The target was a DUF2293 domain-containing protein from Pseudovibrio.

Target sequence: MATKRQRDMATALATLLPHVPYADAQDIKEMANAHHLRHLPPAISLKLCALTHVRHNYTDYDTLMDEGMDRDAARYCVLPEMLDVLDQWGMLITEDELMTDKGQEPLAPNKSC

Starting minibinder sequence: QEEEEEEEEEEIERWLAFAIRLAANNGMSFADALKQIIEQAEESGASPDTIQSLIEPLEFILD

Predicted complex (target, then binder):
Amino acid sequence: MATKRQRDMATALATLLPHVPYADAQDIKEMANAHHLRHLPPAISLKLCALTHVRHNYTDYDTLMDEGMDRDAARYCVLPEMLDVLDQWGMLITEDELMTDKGQEPLAPNKSC
Amino acid sequence: QEEEEEEEEEEIERWLAFAIRLAANNGMSFADALKQIIEQAEESGASPDTIQSLIEPLEFILD
Repeated sequence: MATKRQRDMATALATLLPHVPYADAQDIKEMANAHHLRHLPPAISLKLCALTHVRHNYTDYDTLMDEGMDRDAARYCVLPEMLDVLDQWGMLITEDELMTDKGQEPLAPNKSC
Repeated sequence: QEEEEEEEEEEIERWLAFAIRLAANNGMSFADALKQIIEQAEESGASPDTIQSLIEPLEFILD
């Protein structure tokens, strides 16, 4: 029987990444359920894990780091590749949001909430 | 003892919620906001276990 967090995680994943491939979705969920992320709301942890997953698995980020590139430069360098993948997966994120690395806070519908 | 663990987890969740709000309100990265929140928690006398629980997600983000 699924726990509340597992149900919230599944709901948040379907909302955040409606077109993510199944294997990637499973990897992202597993990462978001790690004990070091257990205190974050499911939507926040999934967004962080999705970005980490794409950066390491769908860009040259790890290769750039192994070659000695500065980490901030490498993170900047792979942003267009990340945006392309995340857009294909249906994540509503802008290049500006990726460039600022805001921790993927949900876009608030209004600021009074 | 179970009450102490629940109170600590609630405290950790409050600090993390504050970091999330700080990042959103100031247009800063969550990592930078979390660094500031960790400093504030240390200044406020938060337990070492609480501080470590805030550091773990920061290390994940910076990886």

All structures and outcomes described here were predicted by computer, and none was measured in an experiment.

In round 1, the binder substitution I12S scored below the starting design. Ile12, in the first helix, had rested against target His39, and the serine variant could not be placed reliably. The loss of nonpolar surface may have mattered in this particular sequence background.

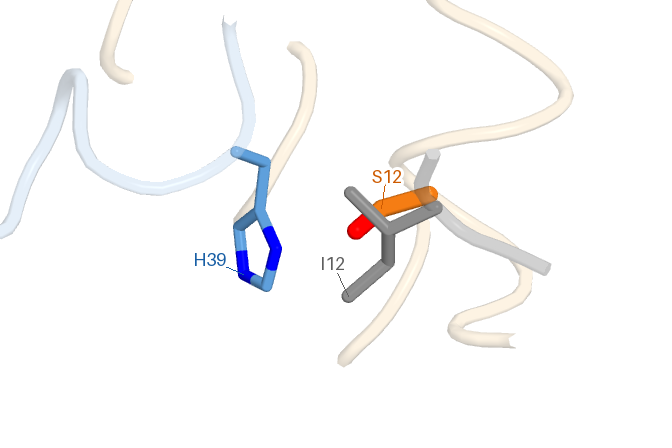
I12S is overlaid on the earlier pose beside target His39, with the old side chain gray, the new one orange and the target blue. Throughout, dashed lines are the polar contacts of just the one model drawn; the text counts only contacts that most of the models share.

Round 2 paired E13R with E56D and left predicted binding essentially unchanged. Arg13 lay against target His39 as Glu13 had, while the shorter Asp56, in the third helix, only grazed target His36, where Glu56 had packed. The starting design remained the current lead.

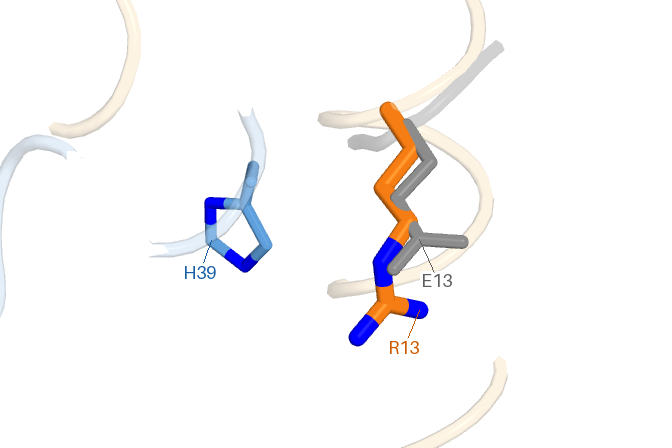
E13R is shown with target His39.

In round 3, I12T scored about level with the current lead and was not kept. Threonine preserves the branching of isoleucine, but the variant's position was too uncertain to show whether contact with target His39 survived.

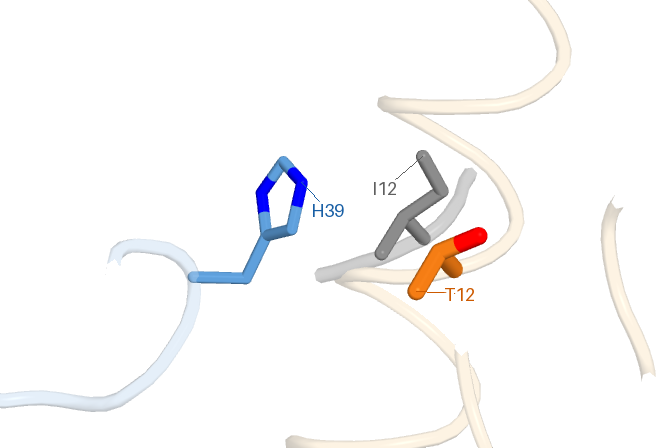
I12T is shown beside target His39.

Round 4 combined E4Q, E13R, D32T and D63S, and predicted binding improved. Position 4 still had no stable partner, and Arg13 maintained the contact with target His39. Thr32, in the second helix, began to brush target Asp101. The terminal Ser63 added target Thr52 to light contacts with His56, Tyr61 and Arg75, and binder Phe60 gained packing against target Leu48. Each substitution removed a negative charge, but none could be credited alone. All four were carried forward.

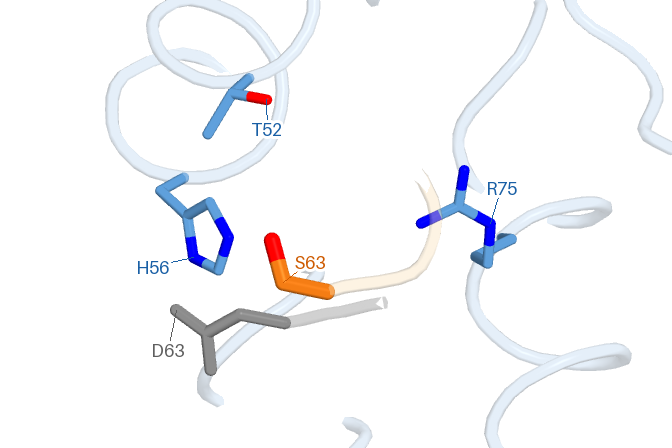
D63S is shown with target Thr52, His56 and Arg75.

With E9D in round 5, predicted affinity rose. Glu9, in the first helix, had packed against target His39, and Asp9 added a hydrogen bond to that packing. Being one methylene shorter, aspartate probably held its carboxylate in a better position for the imidazole ring. This variant became the current lead.

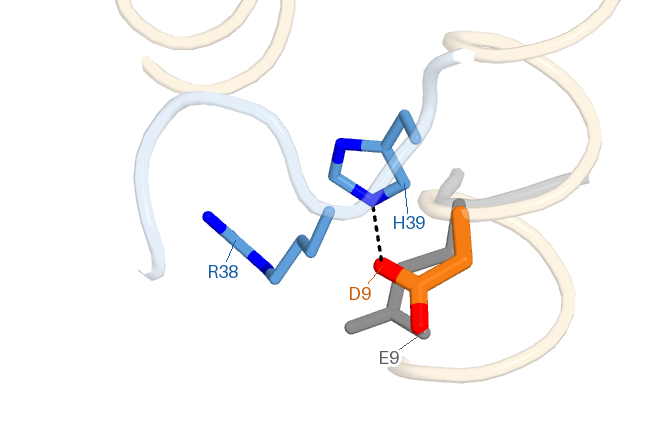
E9D is shown with target Arg38 and His39.

Round 6 introduced I61A, which was computed to be favorable and was retained. Ile61, in the third helix, had contacted target Leu48 and made a backbone hydrogen bond to target Arg75. Alanine gave up the packing but kept the bond. A smaller side chain may have let the helix end settle more comfortably, although the contacts alone did not explain the gain.

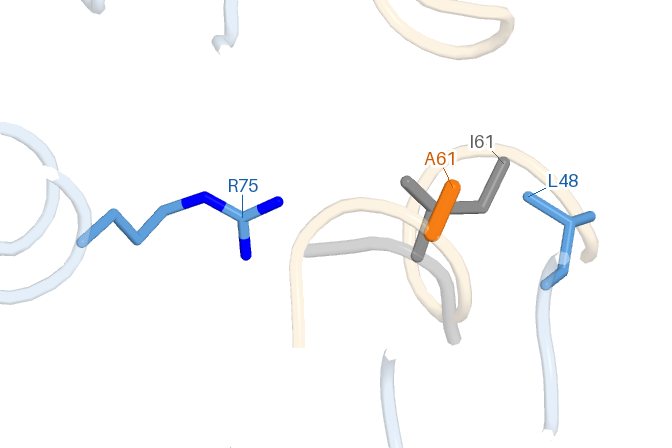
I61A is shown with target Leu48 and Arg75.

In round 7, R13S, F30N and L62V together scored far below the current lead. Arg13 had touched target His39, Phe30 in the second helix had lain against target Leu40 and Leu48, and the Leu62 backbone had hydrogen-bonded to target Arg71 and Arg75. No dependable arrangement emerged for the variant. Placing polar asparagine against leucines was a plausible cause, though it was not tested separately.

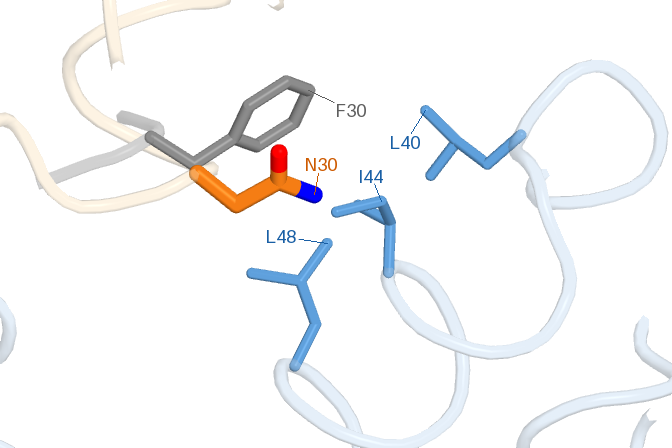
F30N is overlaid on the earlier pose with target Leu40, Ile44 and Leu48.

Round 8 brought I12Y, R13S and S29I, and predicted affinity fell steeply. Ile12 and Arg13 had both contacted target His39, while Ser29, in a binder loop, had hydrogen-bonded to the backbone of target Met99. An isoleucine side chain cannot make that bond, but the modelled complex was too uncertain to separate this loss from the other changes.

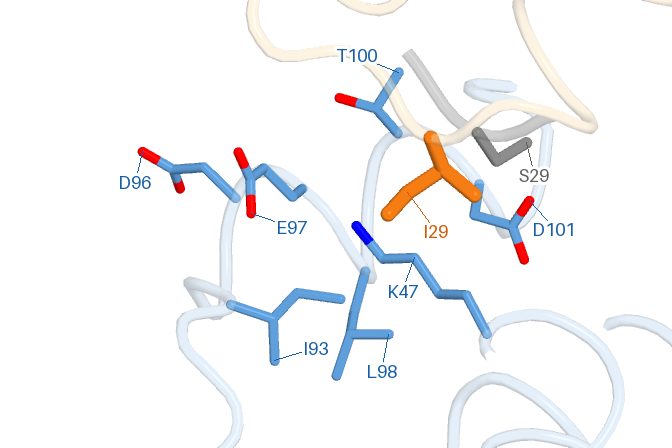
S29I is shown among target residues including Lys47, Asp96, Thr100 and Asp101.

The round 9 set, I12L, L16A, S29H and F60Q, was computed to be strongly unfavorable. Beyond altering the Ile12 and Ser29 sites, it shortened Leu16, which had packed against target His39 and Leu40. It also replaced Phe60, whose ring had nestled among target Met31, His36, Leu37, Leu48, Cys49 and Thr52. The variant had no convincing placement, possibly because so much hydrophobic surface was removed.

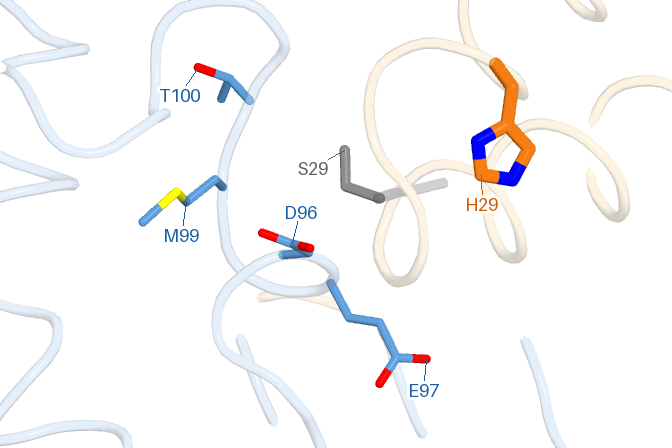
S29H is overlaid on the earlier pose with target Asp96, Glu97, Met99 and Thr100.

In round 10, L16Y, I20V, S29G and S63D greatly reduced predicted binding. In the current lead, Leu16 met target His39 and Leu40, and Ile20 met target Pro41 and Ile44. Hydrogen bonds joined Ser29 to target Met99, and the Ser63 backbone to target His56 and Tyr61. The new contacts could not be established. Resizing two nonpolar side chains on the first helix may have spoiled its fit, but the loop substitutions could also have contributed.

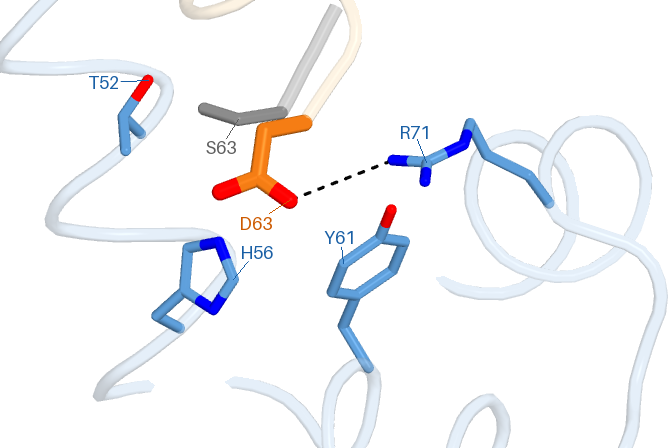
S63D is shown with target Thr52, His56, Tyr61 and Arg71.

Round 11 joined E2P, I12S and F18M in a variant that was superior by the score and became the current lead. Positions 2 and 18 made no lasting target contact before or after, and Ser12 lay against target His39 as isoleucine had. These contacts did not account for the improvement. Since I12S had been unfavorable in round 1, its effect seemingly depended on the surrounding sequence or was outweighed by its companions.

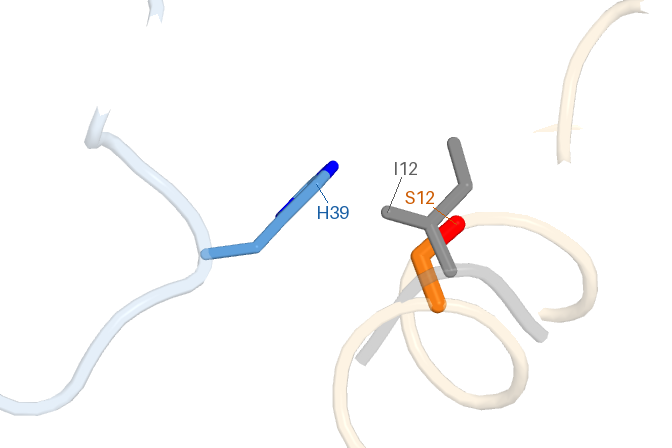
I12S is shown next to target His39.

After R13E and M28I in round 12, predicted affinity fell sharply. Glu13 still touched target His39, and loop position 28, previously without a steady partner, grazed target Lys102. Binder Lys35 even gained a salt bridge to target Asp101, while binder Thr32 and Leu62 gained contacts with target Thr100. The added contacts left the fall unexplained, although the charge reversal at position 13 may have played a part.

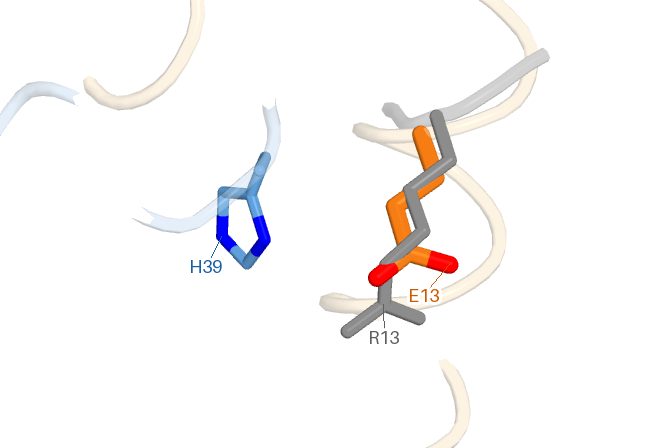
R13E is shown with target His39.

Round 13 tested E11D, K35S and E56D, with no appreciable change in predicted binding. Positions 11 and 35 had no persistent target contacts in either form. Glu56 had packed against target His36 and formed a salt bridge with target Arg38, whereas Asp56 merely brushed His36. Target Leu48 lost contact with binder Phe30 and gained it with Ala61. The substitutions were not kept.

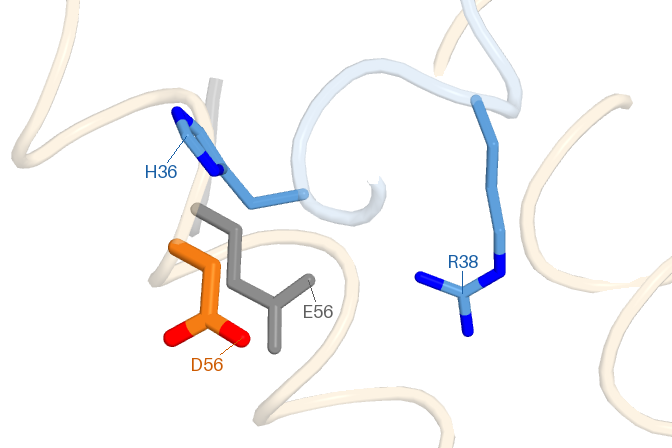
E56D is shown with target His36 and Arg38.

In round 14, F60W alone scored far below the current lead. Phe60 had occupied the largely nonpolar site formed by target Met31, His36, Leu37, Leu48, Cys49 and Thr52, and the tryptophan variant found no reliable position. Because tryptophan is also aromatic, the result suggested that its larger ring system did not fit the site.

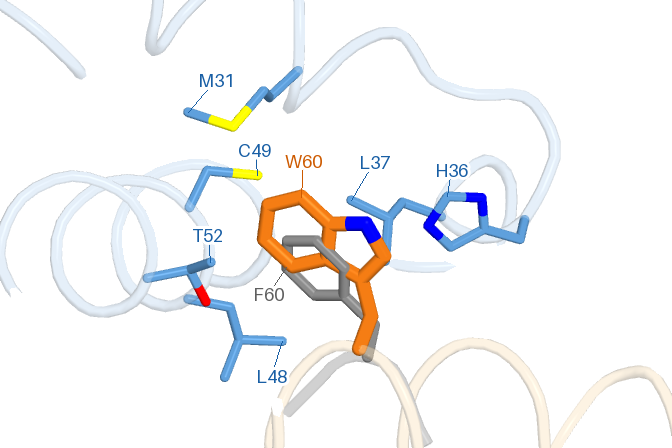
F60W is shown with target Met31, His36, Leu37, Leu48, Cys49 and Thr52.

Round 15 combined L16G, F30I, K35M and E56Y, and the variant was markedly inferior by the score. Lys35 had lacked a steady partner, but Leu16 and Phe30 had both packed against target Leu40, and Glu56 had paired with target Arg38. The new interface could not be defined. Glycine removes side-chain packing and tends to weaken helices, which made L16G one plausible cause, along with the lost ring at position 30.

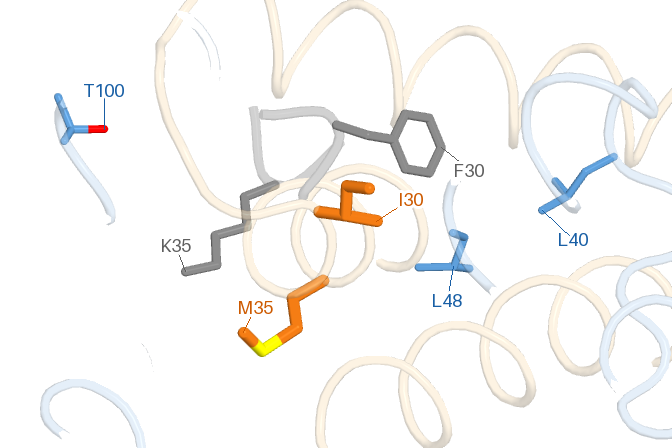
F30I and K35M are shown with target Leu40, Leu48 and Thr100.

In round 16, E42K and E56D improved predicted binding, and both were kept. Position 42, in the second helix, had no stable target contact with either side chain. Asp56 again lost the salt bridge to target Arg38 and only skimmed His36, so direct contacts did not explain the gain. Earlier sets containing E56D had been neutral, which hinted at a role for the charge change at position 42 without proving it.

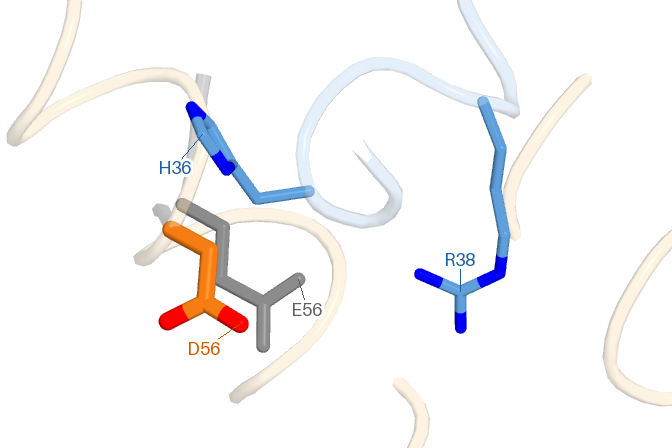
E56D is shown beside target His36 and Arg38.

The round 16 design was the best overall, scoring far above the start with a confidently predicted interface. It carried E2P, E4Q, E9D, I12S, E13R, F18M, D32T, E42K, E56D, I61A and D63S.

Final sequence: QPEQEEEEDEESRRWLAMAIRLAANNGMSFATALKQIIEQAKESGASPDTIQSLIDPLEFALS

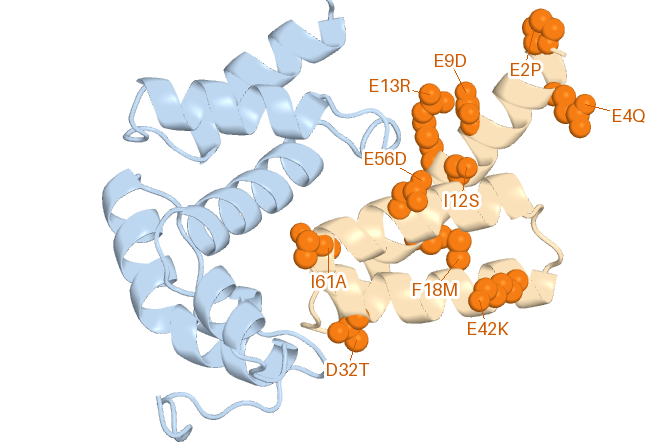
The final complex is shown with the target pale blue, the binder pale orange and the side chains that differ from the start as orange spheres.

For this target, the predictions favored a closely fitted hydrophobic face. Binder Phe60 filled the site around target Leu37, Leu48 and Cys49, while binder Leu16, Ile20 and Phe30 covered target Leu40, Pro41, Ile44 and Leu48. Around target His39, they favored a hydrogen-bonding aspartate at binder position 9, accompanied by Arg13 and, in the later background, Ser12. At position 61, small alanine was preferred to isoleucine. The backbones of Ala61 and Leu62 hydrogen-bonded to target Arg75, and Thr32 to target Asp101, whereas the salt bridge from position 56 appeared dispensable. The clearest change to avoid was enlarging Phe60 to tryptophan. The predictions also argued against making Phe60 polar or replacing Arg13, Leu16, Ile20, Ser29 or Phe30, although that evidence came only from combined substitutions.